Biochemist: The target is a Neisseriaceae peptidyl-prolyl cis-trans isomerase: MSSRKLSLLITTLAASLALAACNNSNNGFSNGETGSSPTAEAPAAPTAQATGDAAAAGQAFLAANKNKDGVQTTASGLQYKIKQPGSGKSPTATDIVSVEYEGRLLDGTVFDSTAKHGGQPVSFPLNQVIAGWTEGLQLMKEGGEYTFFIPANLAYGEREIPGAIPANSTLVFDVKLVKVGE

The starting minibinder is: SPEELAAEIRAEFRELLREMRERGYSILISPYRGIQFIEEVAENFEVSEELLEELERMLDEYLASLN

The predicted pose of the binder on its target:
């Protein structure tokens, strides 16, 4: 509680809103690897759990996917597969990165991609995106291509992104790290 | 005062949205920042439900403009 209150207060006094976002990193659904936990993964309202077809699909997908060849799982529950390892430097959380990407739902629906933005790489500060990206791209090297399988809690959680991403969605991204830095 | 706090929060949120638009952030990359702001306001300040609903509407309008 206190860190969020202080971060927002500091933000209103200074133009440090980007830094306030970096203070919130704890959204773990990665308790227990088997997913047969007998207890409360009920951080949301009860009806959200009962109506969360996307949540159930995501949990089932990630449980199966972690055992596939080439798929690695971090302590946060982020899963990834290396398509190209890259050879340049790795970004830090405060670096600006340029990427080519395609993001899709588990059913294959593409909700966003660099093709939608003219086909050119896009650049952004790595600490101003979903936690799964902030963590995942730091594993990459310049020139690398990874596929990320991002649990909802490392993406948008229970929040729906209207017209794009249902609540409780596990997301799949193909990412090419084109450049670290400006 | 509560009215002054609410006005400051609105102004900061408008600035956040303006900055995200200037940077050209996509529907995927930028919406998390808006959601995070609203959550932080709700958790750390005593504000009206009306203000929180207003921030949500502002965010929804912004996200719709990106599609």
């Amino acid at each position: 509680m206190s860190s969020r209150k202080l971060s927002l207060l500091i933000t209103t006094l200074a133009a440090s809103l980007a830094l306030a976002a970096c203070n919130n990193s704890n959204n773990g659904f990665s308790n227990g690897e088997t997913g047969s936990s007998p207890t409360a993964e009920a951080p949301a309202a009860p009806t959200a759990q009962a109506t969360g077809d996307a949540a159930a699909a995501g949990q089932a997908f990630l449980a199966a996917n972690k055992n596939k060849d080439g798929v690695q799982t971090t302590a946060s529950g982020l899963q990834y597969k290396i398509k190209q390892p890259g050879s340049g430097k790795s970004p830090t959380a405060t670096d600006i990165v340029s990427v080519e990407y395609e993001g899709r739902l588990l059913d294959g629906t593409v909700f966003d991609s660099t093709a939608k933005h003219g086909g050119q790489p896009v650049s952004f500060p790595l600490n101003q995106v979903i936690a799964g990206w902030t963590e995942g791209l730091q594993l990459m090297k310049e020139g690398g291509e990874y596929t990320f399988f991002i649990p909802a809690n490392l993406a948008y959680g229970e929040r729906e992104i209207p017209g794009a991403i249902p609540a409780n969605s596990t997301l799949v991204f193909d990412v090419k790290l084109v450049k670290v830095g400006e | 005062s509560p009215e002054e706090l609410a006005a400051e929060i609105r102004a900061e949120f408008r600035e956040l949205l303006r900055e995200m638009r200037e940077r050209g952030y996509s529907i995927l990359i930028s919406p998390y920042r808006g959601i995070q702001f609203i959550e932080e306001v709700a958790e750390n300040f005593e504000v009206s439900e009306e203000l929180l609903e207003e921030l949500e509407r502002m965010l929804d309008e912004y996200l719709a403009s990106l599609n």

How does it sit?

Structural biologist: The 67-residue binder has no reliable placement on the target. All structures and binding outcomes here are computational estimates, never measured. Each mutant is compared with the reference, the best design so far.

Biochemist: With no settled contacts to start from, is the binder mutant L16->K + R33->Q + F45->Y harmful or helpful?

Structural biologist: Helpful, by prediction, and it becomes the reference. Y45 rests on target L6 and L9, Q33 grazes target Q128, and K16 finds no lasting partner. The credit can't be divided.

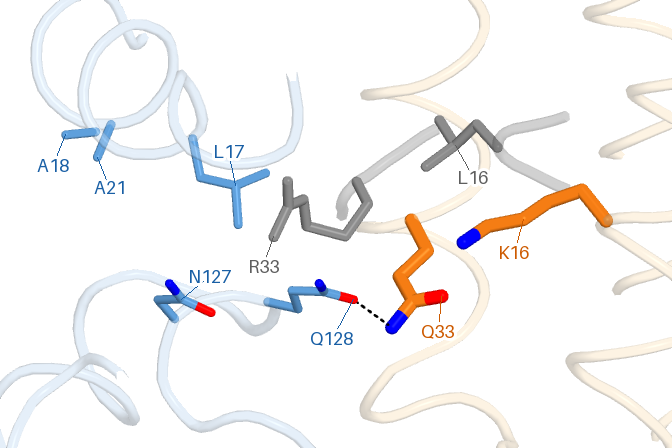
R33->Q and L16->K near target L17, N127 and Q128, with old side chains gray, new ones orange and target residues blue. Only one of the repeated predictions is pictured each time, with dashes for its possible hydrogen bonds; some don't hold up in repeat predictions, and the text doesn't count them.

Biochemist: In helix 2, L28 nestles against target Y101, F124, W133 and F173, while Q33 grazes target Q128. Would L28->N + Q33->R make the binder better?

Structural biologist: Probably not; it looks far worse, with no dependable pose. Polar asparagine presumably suits that aromatic pocket poorly, though arginine may contribute.

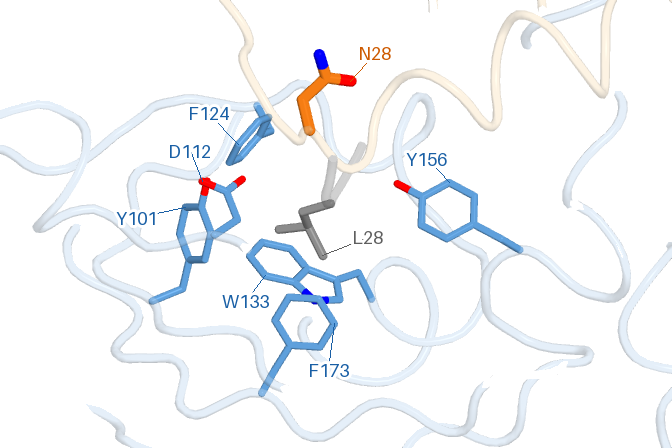
L28->N among target Y101, F124, W133 and F173.

Biochemist: Loop residue S26 hydrogen-bonds to target Y101, D112 and H117, and helix 2's I35 touches target R159. Quick check on S26->Y + I35->E: gain, loss, or wash?

Structural biologist: A predicted wash, so the reference stays. The pose shifts, and Y26 keeps only its packing against H117. E35 and binder D60 gain salt bridges to R159, perhaps offsetting the lost hydrogen bonds.

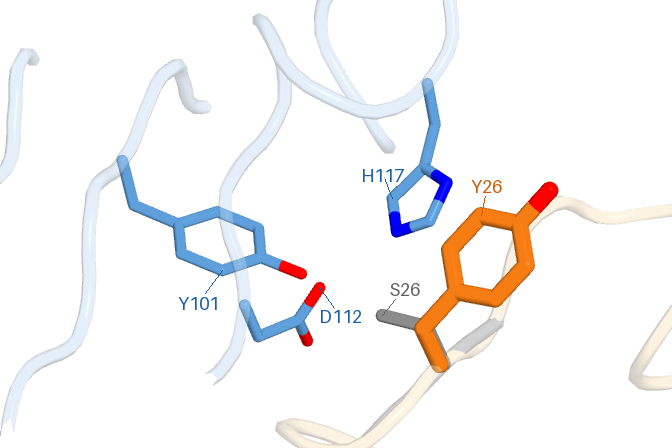
S26->Y beside target Y101, D112 and H117.

Biochemist: In helix 3, E56 forms a salt bridge with target R159, and L63 brushes target I161 and P162. Will the target be bound less tightly after E56->P + L63->F?

Structural biologist: Yes, less tightly in the prediction, and the placement becomes uncertain. Proline removes the charge and may disrupt the helix, but phenylalanine's share is unknown.

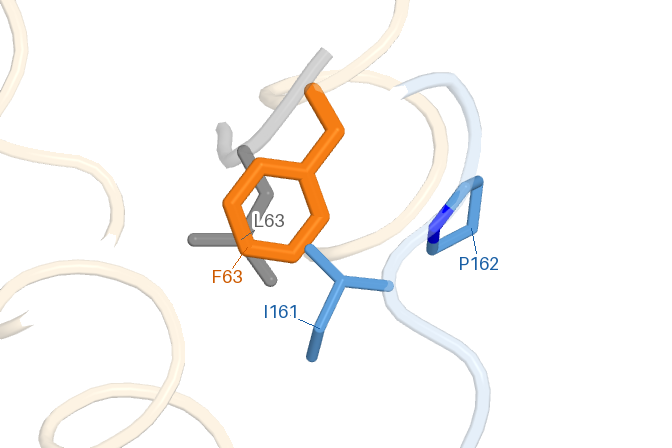
L63->F near target I161 and P162.

Biochemist: Besides filling the pocket, L28 hydrogen-bonds through its backbone to target D112 and Y156. Judge L28->N alone: does binding drop?

Structural biologist: Yes, predicted binding drops, and no clear pose survives. That supports a need for hydrophobic packing here. The earlier pair fares worse still, suggesting R33 carries its own cost.

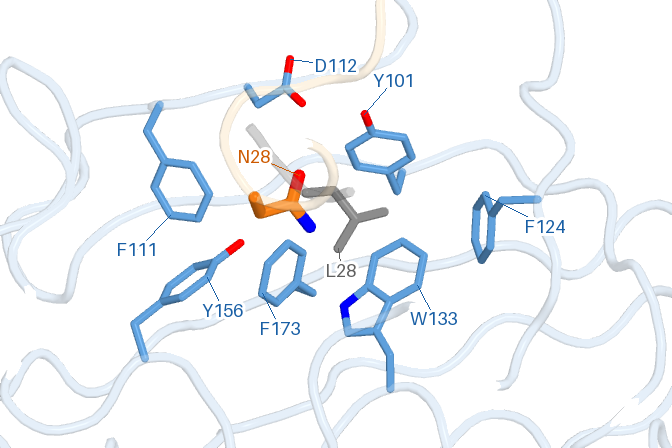
L28->N with target Y101, D112, F124, W133, Y156 and F173.

Biochemist: S26 has its hydrogen bonds, and loop residue Y45 lies on target L6 and L9. Is S26->G + Y45->F harmful or helpful?

Structural biologist: Helpful, apparently, making this the new reference. G26 only skims serine's partners and F45 has no persistent contact, but binder Y25 and I29 gain target V122, and L28 gains target I130. Glycine may let the neighbouring residues settle better, though it isn't tested alone.

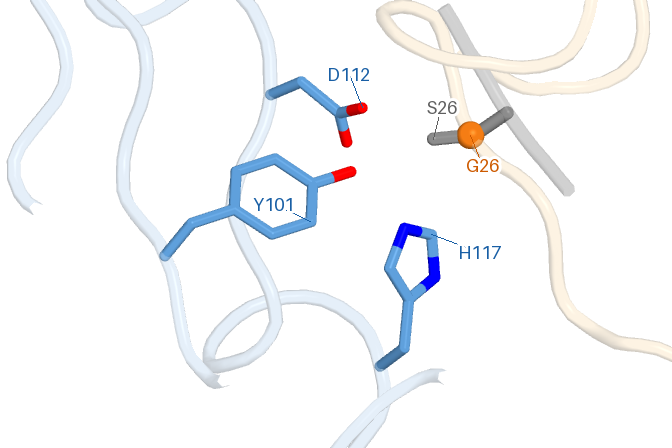
S26->G beside target Y101, D112 and H117.

Biochemist: The binder's last residue, N67, has no regular partner. Would N67->Q improve things?

Structural biologist: Probably, yes, and it joins the reference. Q67 hydrogen-bonds to the backbone of target P162 and touches G163. The extra methylene plausibly supplies the reach.

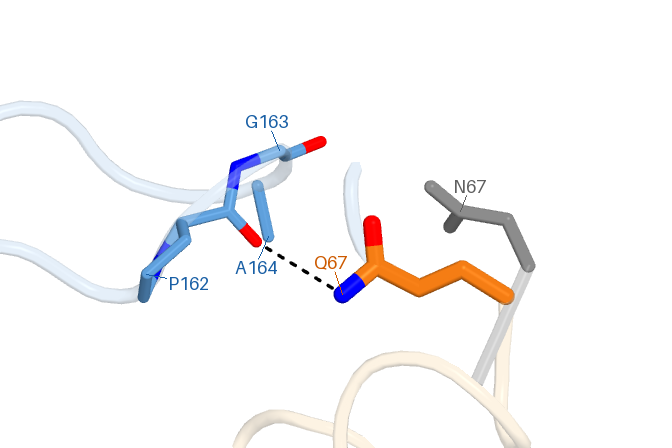
N67->Q near target P162, G163 and A164.

Biochemist: G26 skims the target, while helix 2's Y32 lies against target Q128, V129, I130 and Y156. G26->S + Y32->F: gain, loss, or wash?

Structural biologist: A large predicted loss. F32 keeps those partners and S26 bonds to target D112 and H117, but the pose shifts and binder Q33 loses its hydrogen bond to Q128's backbone. Either the added serine or the missing tyrosine hydroxyl could be responsible.

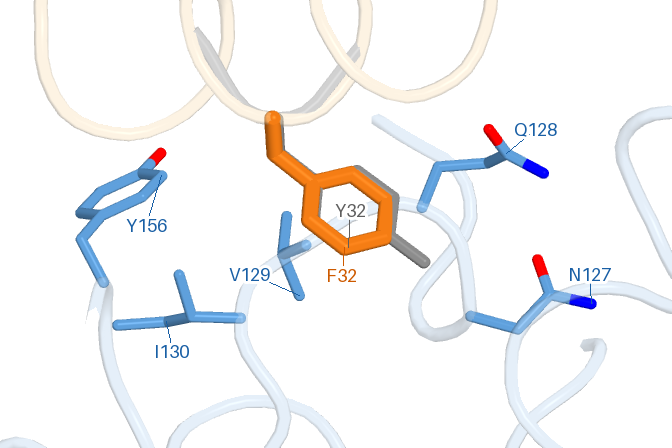
Y32->F near target Q128, V129, I130 and Y156, with the old binder laid onto the new pose.

Biochemist: Q33 hydrogen-bonds to target Q128, including its backbone, and G26 makes only light contact. Is binding weaker after G26->S + Q33->K?

Structural biologist: Yes, it is expected to be far weaker, with no trustworthy pose. Lysine can't both donate and accept hydrogen bonds as glutamine does. Still, S26 appears in two large losses running, so it is also suspect.

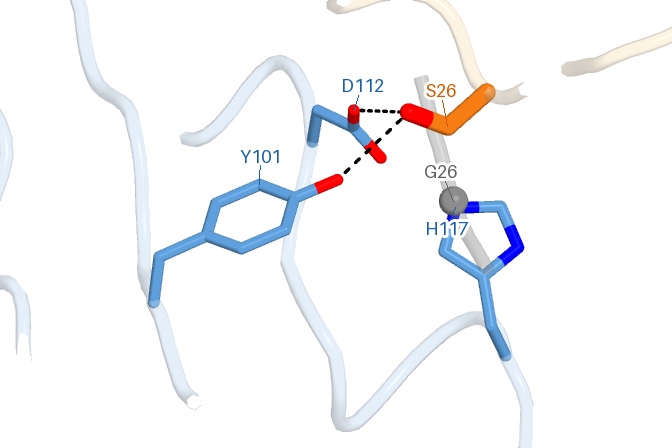
G26->S beside target Y101, D112 and H117.

Biochemist: A42 and E43 in helix 2, and F45 beyond it, have no stable target contacts. Judge A42->I + E43->A + F45->L: does binding drop?

Structural biologist: Yes, computed binding drops sharply, and the pose becomes unreliable. Contacts don't explain it; these residues may support the binder's fold.

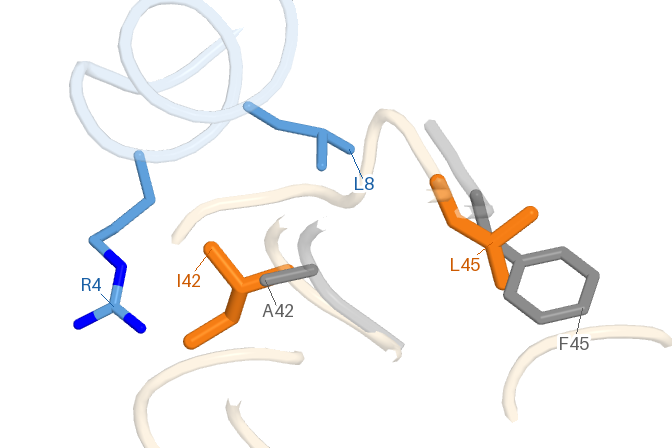
F45->L and A42->I near target R4 and L8, with the mutant laid onto the earlier pose.

Biochemist: E43 and F45 lack firm partners, while E56 pairs with target R159. Is E43->Y + F45->I + E56->D harmful or helpful?

Structural biologist: Very harmful, apparently, leaving no convincing placement. Shorter aspartate may struggle to reach R159, although this mutant, like the previous one, also replaces E43 and F45.

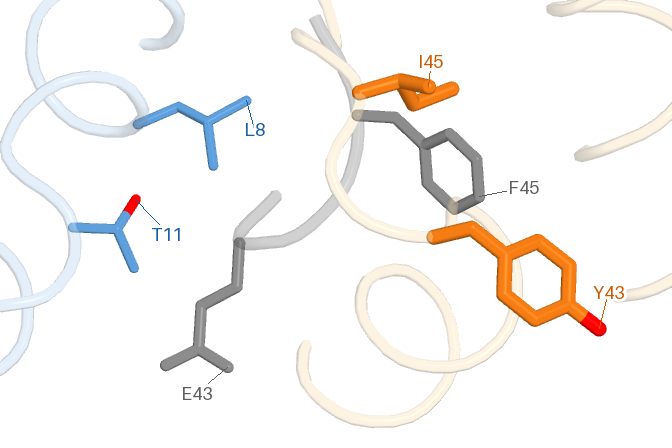
F45->I and E43->Y near target L8 and T11, with the mutant laid onto the earlier pose.

Biochemist: K16 in helix 1 just brushes target Q128, and loop residue S48 holds no contact. Would K16->R + S48->A be better?

Structural biologist: Probably not; it looks far worse, and the pose is unresolved. Such sparse contacts offer no explanation.

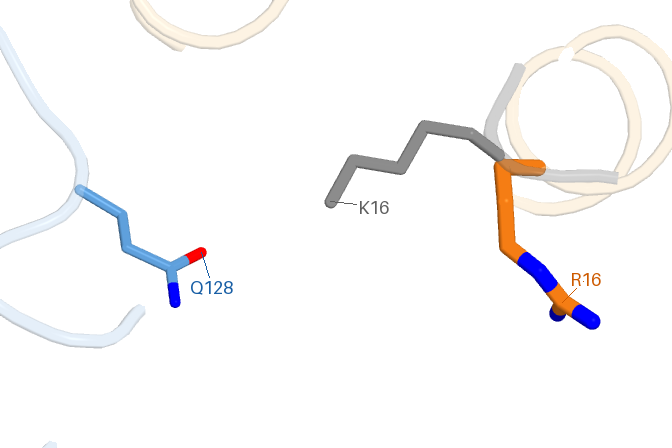
K16->R near target Q128, with the mutant laid onto the earlier pose.

Biochemist: In helix 2, P31 sits against target Y156 and I161, and Q36 has no consistent partner. P31->A + Q36->R: gain, loss, or wash?

Structural biologist: A large predicted gain, and our new reference. A31 keeps both partners, while R36 grazes target L17. The pose shifts, bringing binder L28, E40 and F45 against target Y156, L13 and M1, respectively. Alanine may regularize the helix, but neither mutation is isolated.

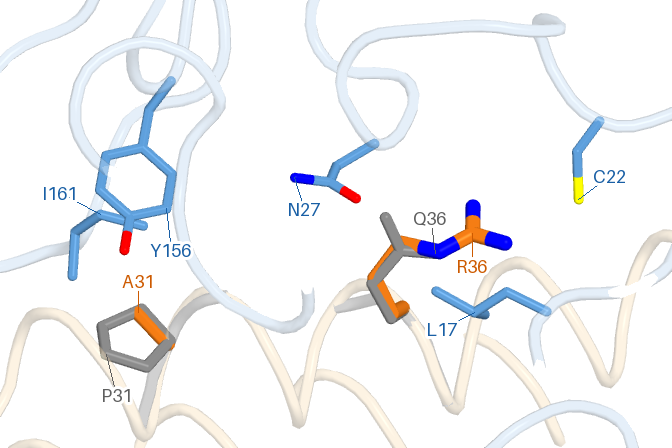
P31->A and Q36->R with target L17, Y156 and I161, the old binder laid onto the new pose.

Biochemist: Helix 2's I27 touches target D112 and bonds to it through the backbone; A31 meets target Y156 and I161. Is the target held less tightly after I27->F + A31->F?

Structural biologist: Yes, far less tightly as modelled. F27 adds target I161 and A164, and F31 adds R159, but the pose moves and binder Y32 loses its packing and backbone bond with Y156. The rings probably crowd the site.

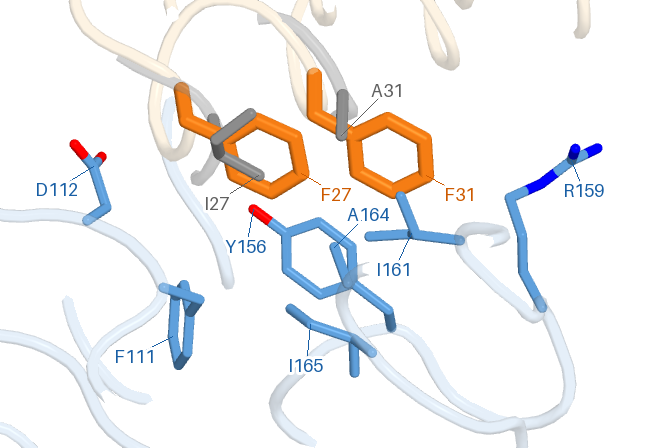
I27->F and A31->F near target D112, Y156, R159, I161 and A164.

Biochemist: I27 and A31 have those same partners, and helix 1's E8 skims target S2, S3 and L6. Judge E8->D + I27->M + A31->N: does binding drop?

Structural biologist: Yes, it is predicted to drop. D8 skims only S3, M27 adds target I161 and A164, and N31 keeps alanine's partners. Binder Y32 and I35 stop packing against Y156, possibly again through crowding.

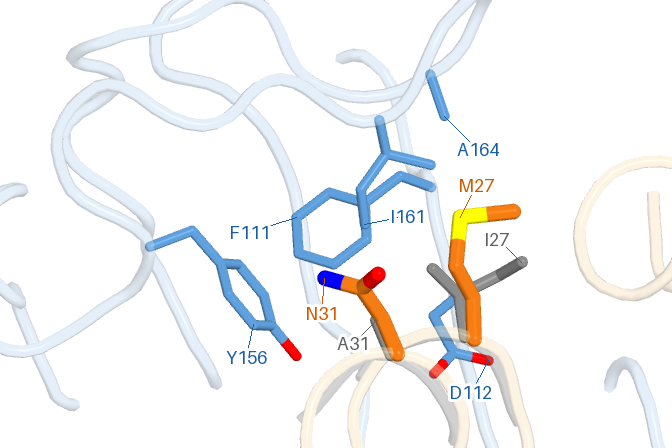
I27->M and A31->N near target D112, Y156, I161 and A164.

Biochemist: With A31 against target Y156 and I161, is A31->T alone harmful or helpful?

Structural biologist: Harmful, by prediction. T31 keeps both partners, but the pose shifts, trading away binder contacts with target S7, I10 and L13 for others. Branched threonine may fit the helix and this space less well.

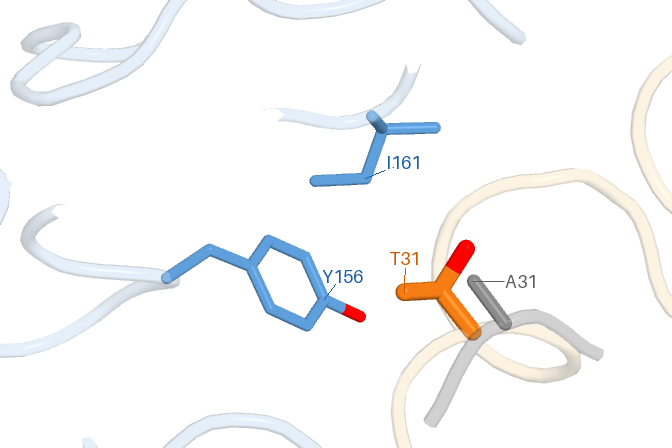
A31->T beside target Y156 and I161.

Biochemist: Which design comes out best?

Structural biologist: The one carrying L16->K + S26->G + P31->A + R33->Q + Q36->R + N67->Q, with F45 restored. It has a confident pose and is predicted to bind far better than the start: SPEELAAEIRAEFREKLREMRERGYGILISAYQGIRFIEEVAENFEVSEELLEELERMLDEYLASLQ

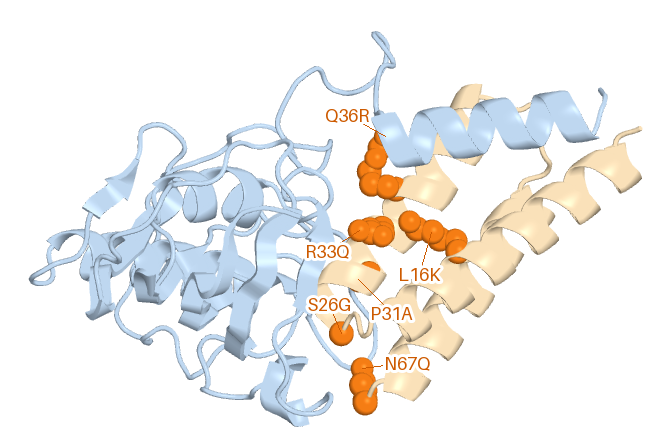
The final complex, with target pale blue, binder pale orange and side chains differing from the start as orange spheres.

Biochemist: What does this target want from a binder?

Structural biologist: The predictions favor a hydrophobic core centred on helix 2. L28 fills the pocket of target I130, W133, Y156 and F173, while binder Y25 and I29 cover target V122 and F124. The backbones of binder I27, L28 and Y32 hydrogen-bond to target D112 or Y156, and Y32's ring covers target V129 and I130.

Around that core, they favor small residues at binder 26 and 31, glutamine at 33 for target Q128, and glutamate at 56 for target R159. Binder I9, F37, E40 and F45 meet the target's N-terminal region. Q67 helps when introduced, although its contacts aren't among the final ones.

The clearest things to avoid are asparagine at 28 and threonine at 31. Bulk at 27 and 31, positive charge at 33 and proline at 56 also look unfavorable, though only in combined mutants.